Changing a nanobody against a Streptomyces HAD hydrolase-like protein

Target, a HAD hydrolase-like protein from Streptomyces (possibly a single domain): MVHSGHAAADDRPDGTGASLNGAWMIGDSPQADIRGAINVDAHSVWVSGGRPWTEGAYRPTHIAPDTASAIDHVVKVTG

Starting nanobody, numbered sequentially along the chain: QVQLQESGGGLVQPGGSLRLSCAASGLTLSNYLIGWFRQAPGKEREFVAMITWRDGRTDYADSVKGRFTISRDNGKNTVYLQMDSLKPEDTAVYYCAALRYPIFFGLRIITELSWGQGTQVTVSS

The two are predicted to dock like this:
Amino acid sequence: MVHSGHAAADDRPDGTGASLNGAWMIGDSPQADIRGAINVDAHSVWVSGGRPWTEGAYRPTHIAPDTASAIDHVVKVTG
Amino acid sequence: QVQLQESGGGLVQPGGSLRLSCAASGLTLSNYLIGWFRQAPGKEREFVAMITWRDGRTDYADSVKGRFTISRDNGKNTVYLQMDSLKPEDTAVYYCAALRYPIFFGLRIITELSWGQGTQVTVSS
């Protein structure tokens, strides 16, 4: 999985106040990963493992079956 | 900005092995994953393998599982791709990429992508 499973401590990118516009979260938890990414205005790929998306109030930017496909997507759209 | 330099490509017979290297120049890689991608003639670039720098977690494309192994050398800021049991279908330009994914608000967020120049691997029948 692209993310290491949990956050330890926040990092700051270099420069002034960070913008998450154009940034991508890859995760397998609807609440922790996808809702979290939406709350900070980041794009998201949900790693489904073949499961359907079932949340009605929010959705990921993209759904991928596995981590490799999720990374392919992010790399393709980022450049 | 991380800069990447691939090496180790070449011509090899089917069933052979090669080891690719990706040297990263930069002071801190702890918030990066390093990946290998490849592009065969007439095909889209595809993911091959990745490793997270901090904790060494790996993942692989299904087409290379059991044949390719990604690893890192902490002291040299270098990632390796050991490619065994090579097939003609593995012929491609192999690219190293660095994806920066710091922690924001308790989440790992991918914010930057950097590419190497590529190294040619040819598996000739």

All structures and shifts in binding described here come from computation, not experiment.

Step 1. Two changes in the nanobody's CDR3, I to L at position 103 and L to R at position 107, together decrease predicted affinity relative to the starting design, which remains the baseline. I103 lies against the target's A7, A9 and D10 and shares a backbone hydrogen bond with D11, while L107 rests on the target's M25 and G36. A charged arginine may suit that nonpolar patch poorly, but the variant cannot be placed reliably and neither change is tested alone.

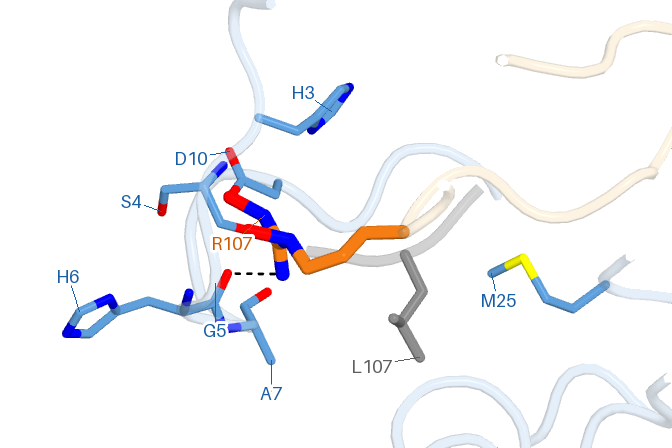
L to R at position 107 near target residues H6, A7, D10 and M25, with the old side chain in gray, the new one in orange and the target's residues in blue. In every panel, a dashed line is a polar contact in that particular model; some don't hold up in repeat predictions, and the text doesn't count them.

Step 2. Changing R to I at CDR3 position 108 is predicted to weaken binding, and the baseline stands. R108 only grazes the target's W24 and M25, and the variant's placement is uncertain, so contacts do not explain the loss. Arginine may help by keeping a polar group toward the solvent.

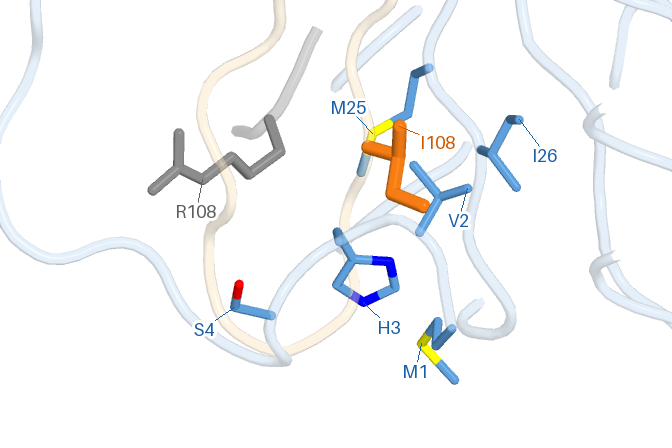
R to I at position 108, overlaid on the baseline pose near target residues V2, H3, M25 and I26.

Step 3. In CDR3, R to V at position 100 and L to S at position 113 are jointly predicted to destabilize the complex, so both are dropped. R100 brushes the target's P13 and D14, whereas L113 sits against V75 and T78 on a target helix. Serine would offer that helix little hydrophobic cover, although losing the arginine could also matter. No dependable pose is available to distinguish these explanations.

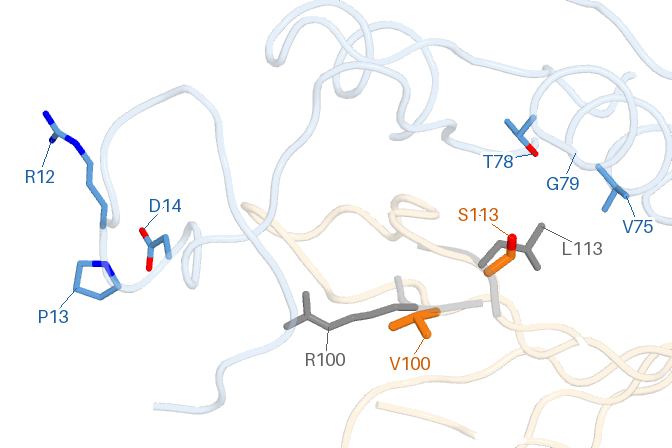
R to V at position 100 and L to S at position 113, with target residues P13, D14, V75 and T78.

Step 4. With L to S at CDR3 position 99, predicted affinity decreases sharply, and leucine stays. In the baseline, L99 joins the nanobody's F37, L113 and W115 around the target's V75. The variant has no trustworthy pose, but a small polar side chain would plausibly leave a gap in this hydrophobic cluster.

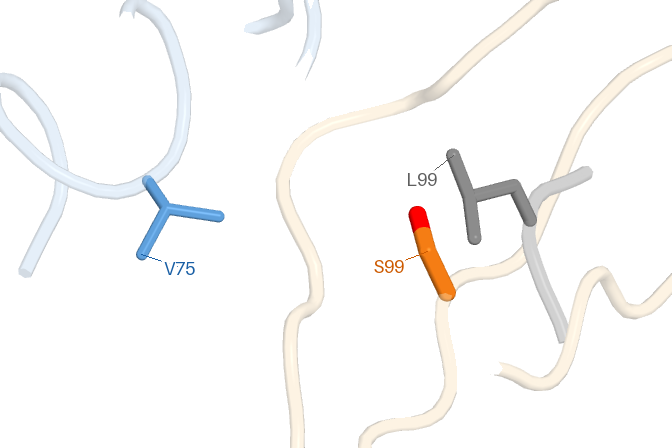
L to S at position 99 beside target residue V75.

Step 5. Changing M to D at CDR2 position 50 is predicted to weaken binding greatly and is discarded. M50 lies against the target's I71, on the same helix as V75. Aspartate is shorter and charged, and pulling it out of water to face an isoleucine is probably costly. That remains an inference, since the variant's position on the target is unresolved.

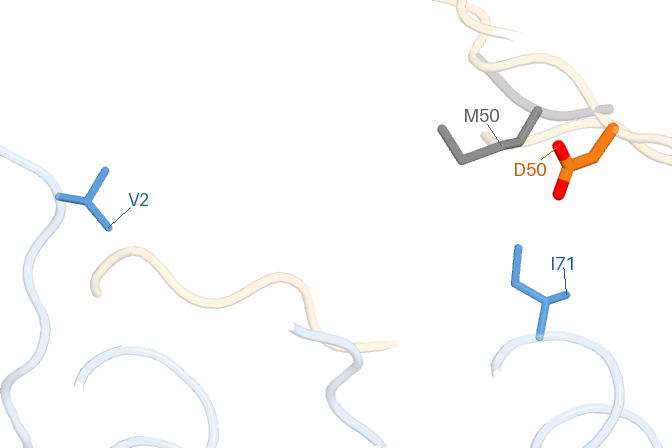
M to D at position 50 with target residues V2 and I71.

Step 6. Combining F to Y at position 104 with L to R at position 107, both in CDR3, decreases predicted affinity and leaves the baseline as it is. F104 contacts D11, P13 and L20 in a target loop, and tyrosine adds a hydroxyl to that ring. R107 again replaces the leucine over the target's M25 and G36. Its presence here and in step 1 casts suspicion on it, but each pairing includes another change and neither yields a reliable pose.

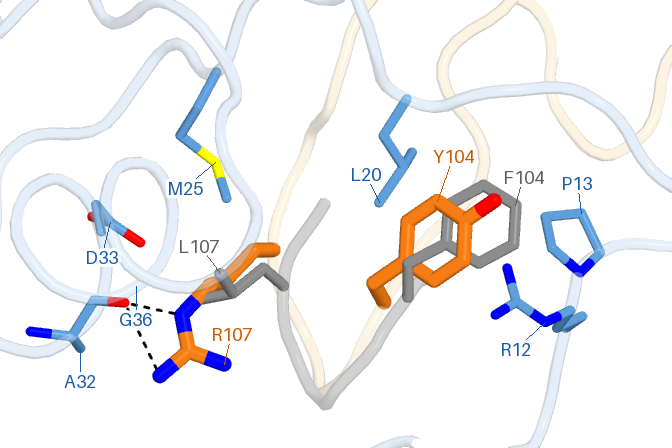
F to Y at position 104 and L to R at position 107, with target residues P13, L20, M25 and G36.

Step 7. The CDR3 changes I to H at position 103 and R to Q at position 108 are predicted to destabilize the complex and are not kept. Histidine puts a polar ring where I103 meets the target's A7, A9 and D10, and glutamine removes a charge near the target's W24 and M25. With the pose in doubt, either could be responsible. Losing R108 also accompanied the decline in step 2.

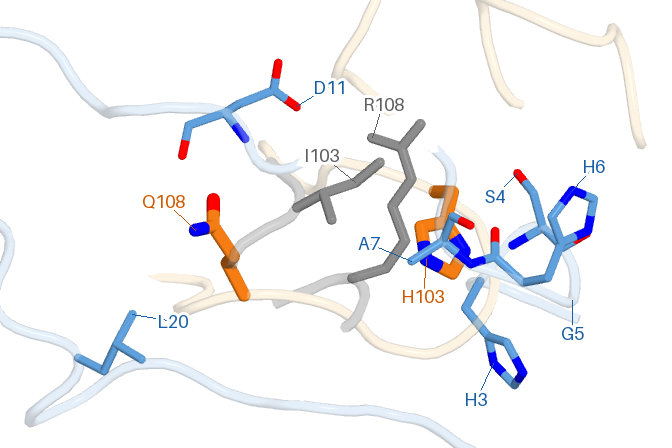
I to H at position 103 and R to Q at position 108, overlaid on the baseline pose near target residues H6, A7, D11 and L20.

Step 8. Changing L to I at CDR1 position 33 is predicted to strengthen binding, and this variant becomes the baseline. L33 rests against V2 near the target's N-terminus, while I33 instead makes light contact with the target's I71. So faint a contact hardly accounts for the gain. Isoleucine branches closer to the backbone and may fit better among the nanobody's own side chains beside the target helix.

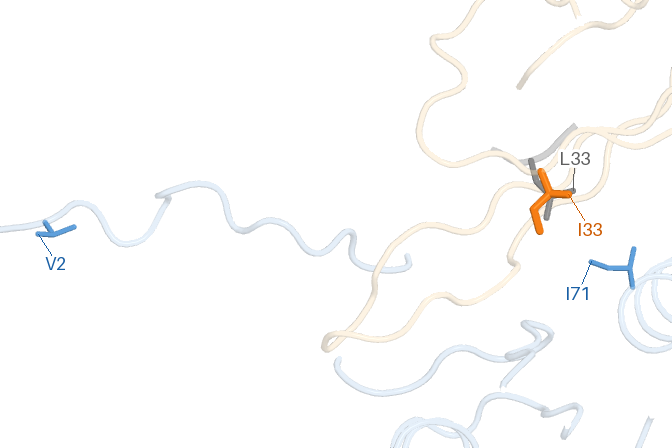
L to I at position 33 with target residues V2 and I71.

Step 9. With F to W at CDR3 position 104, predicted affinity is essentially unchanged, so the I33 baseline is retained. In that baseline, F104 meets the target's R12, P13 and L20. W104 keeps only P13, and the nanobody's I109 also loses touch with the target's L20. The loop appears to accommodate a larger ring without benefiting from it.

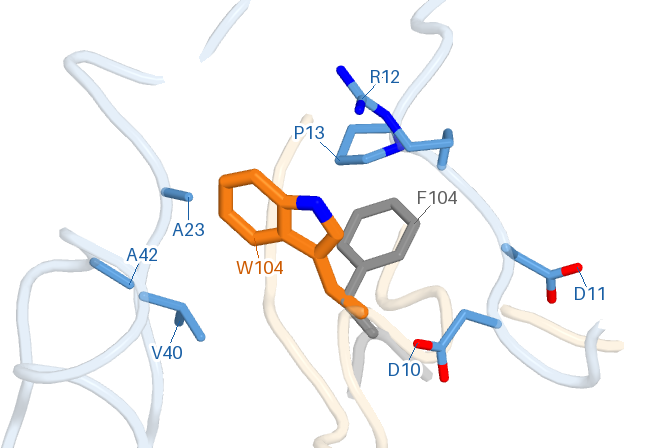
F to W at position 104 near target residues D11, R12 and P13.

Step 10. Predicted affinity increases with F to L at position 104, and L104 joins I33 in the baseline. Where phenylalanine leans on the target's R12, P13 and L20, leucine merely skims D11 and L20. The nanobody's I109 also gives up the target's L20 and A42. Lost contacts do not explain a gain, but a smaller, nonaromatic side chain may let CDR3 settle more easily than either phenylalanine or tryptophan does.

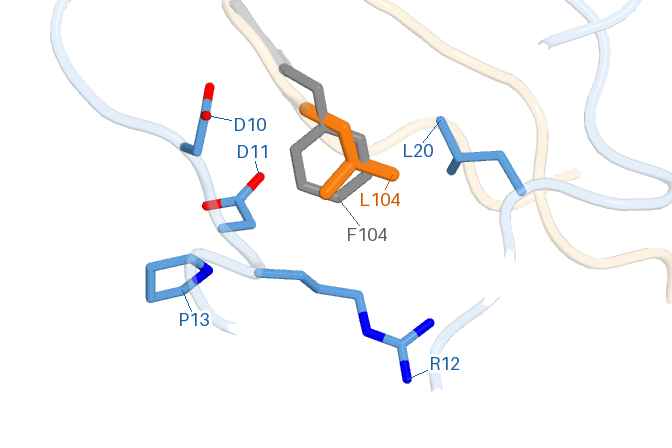
F to L at position 104 with target residues D11, R12, P13 and L20.

Step 11. Changing I to V at CDR3 position 103 leaves the predicted stability of the complex about the same, and isoleucine is kept. I103 now only grazes the target's D11, whereas V103 lies against A9 and D10 and hydrogen-bonds to D11 through its backbone. These added contacts bring no clear benefit, perhaps because holding a flexible target loop in place carries its own cost.

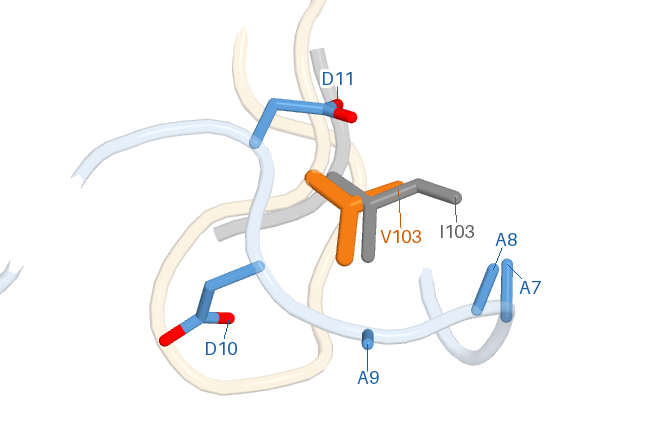
I to V at position 103 beside target residues A9, D10 and D11.

Step 12. Together, R to Q at CDR2 position 57 and I to L at CDR3 position 109 are predicted to stabilize the complex, and both enter the baseline. Neither R57 nor Q57 makes steady contact with the target. I109 touches the target's A23, while L109 also reaches M25 and A42, and the nearby L107 picks up the target's V40. Leucine's more distant branch point may fill this nonpolar surface better, though the lost charge at position 57 could contribute too.

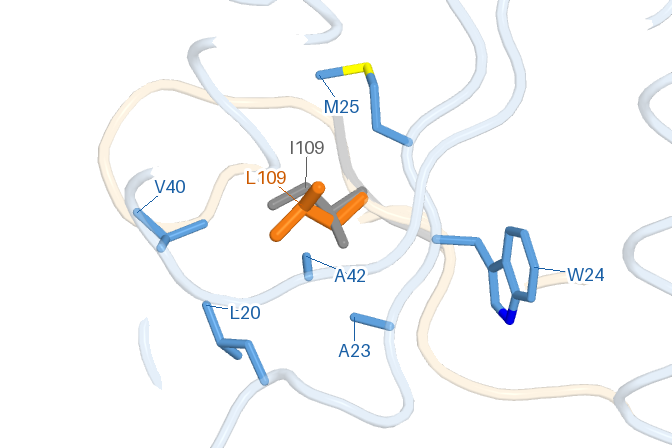
I to L at position 109 with target residues A23, M25, V40 and A42.

Step 13. The CDR3 pair Y to Q at position 101 and L to I at position 107 has little effect on predicted affinity and is not carried forward. Position 101 has no lasting target contact with either side chain. I107 retains the target's M25 and G36 but loses V40, while the nanobody's I110 gains packing against the target's W24. Position 107 seems to tolerate another aliphatic residue, at least in this combination.

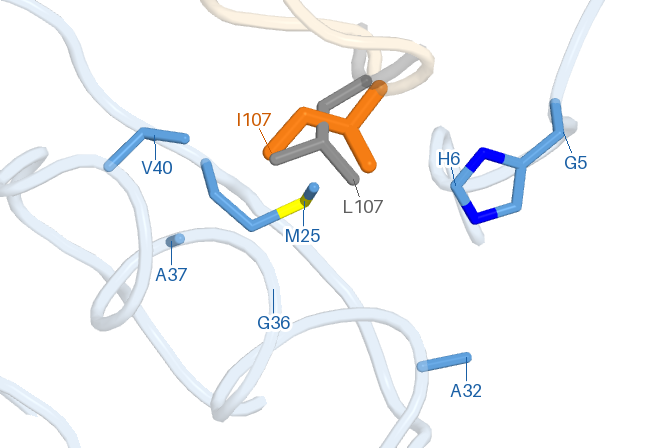
L to I at position 107 with target residues M25, G36 and V40.

Step 14. Reverting L to F at position 104 is predicted to weaken binding, so L104 stays. Leucine lightly touches the target's P13 and L20, and phenylalanine presses against both as well as R12. The backbone of the nanobody's G106 gains a hydrogen bond to the target's D10, and L109 gains the target's L20, but L107 loses the target's V40. As in step 10, more contact with this loop is not favored, possibly because the ring disturbs the rest of CDR3.

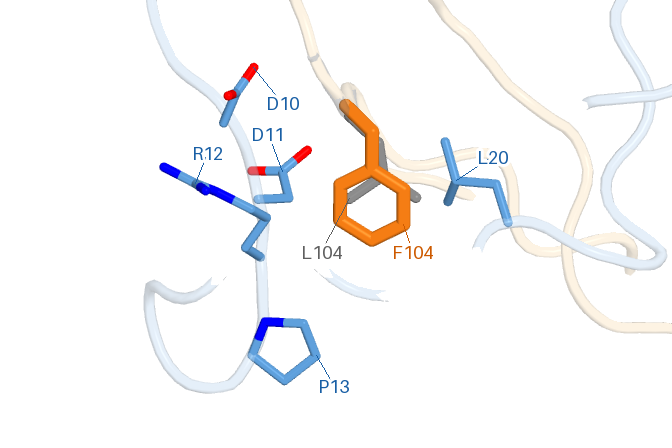
L to F at position 104 with target residues D10, R12, P13 and L20.

Step 15. Predicted affinity holds roughly steady with F to G at CDR3 position 105, and the baseline is unchanged. F105 covers the target's L20 and V40, while G105 just brushes A8 and the nanobody shifts on the target. The rearrangement may compensate for the missing ring, so this result does not show that F105 is idle in the baseline pose.

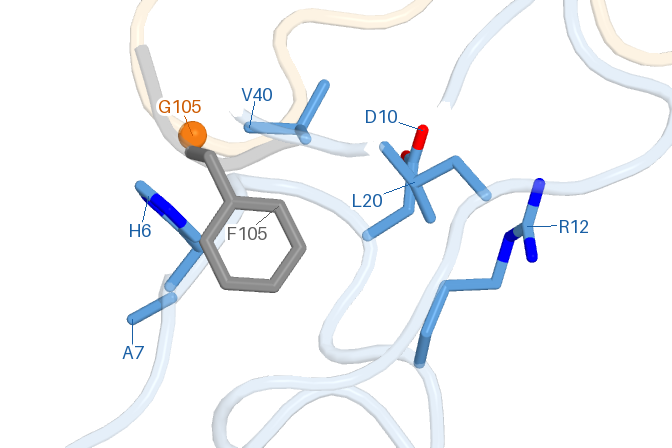
F to G at position 105 near target residues A7, L20 and V40.

Step 16. Changing I to L at CDR3 position 110 decreases predicted affinity and is set aside. Both residues share a backbone hydrogen bond with the target's W24 and contact I26, but only isoleucine reaches V74. The nanobody's L113 also loses the target's T78, and its D62 comes close to the like-charged D66 of the target. Isoleucine's shape probably bridges the target's strand and helix better.

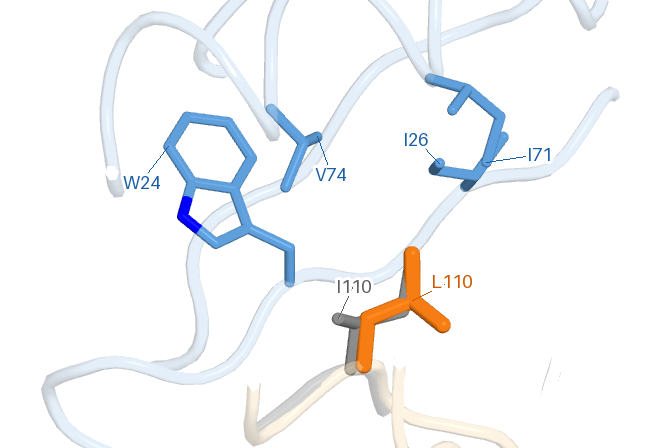
I to L at position 110 with target residues W24, I26, I71 and V74.

The best design is the baseline from step 12, carrying I33, Q57, L104 and L109. It is predicted to bind far more strongly than the starting nanobody, with moderate confidence in the modelled interface.

Final sequence: QVQLQESGGGLVQPGGSLRLSCAASGLTLSNYIIGWFRQAPGKEREFVAMITWRDGQTDYADSVKGRFTISRDNGKNTVYLQMDSLKPEDTAVYYCAALRYPILFGLRLITELSWGQGTQVTVSS

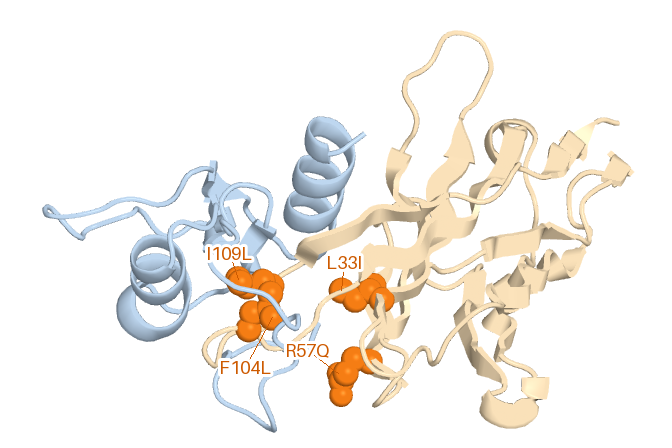
The final complex, with the target in pale blue, the nanobody in pale orange and side chains that differ from the start as orange spheres.

The predictions favor hydrophobic cover along the target helix bearing I71, V74, V75 and T78. The nanobody's M50 and L99 appear especially important, and L113 probably helps. Framework residues F37, F47 and W115 extend that cover, with hydrogen bonds from F47's backbone to the target's D72 and from W115 to the backbone of the target's G79. The nanobody's E44 adds a salt bridge to the target's K76. None of these framework positions is varied here.

Along the target's A23 to I26 strand and neighboring V40, the predictions favor aliphatic side chains of the right shape: isoleucine at nanobody position 110, leucine or possibly isoleucine at 107, and probably leucine at 109. They also favor isoleucine at 33, leucine at 104 and keeping R108. They argue against aspartate at 50, serine at 99, aromatic rings at 104 and, less certainly, arginine at 107 or serine at 113. Extra contact with the target's N-terminal loop is not in itself a route to higher predicted affinity.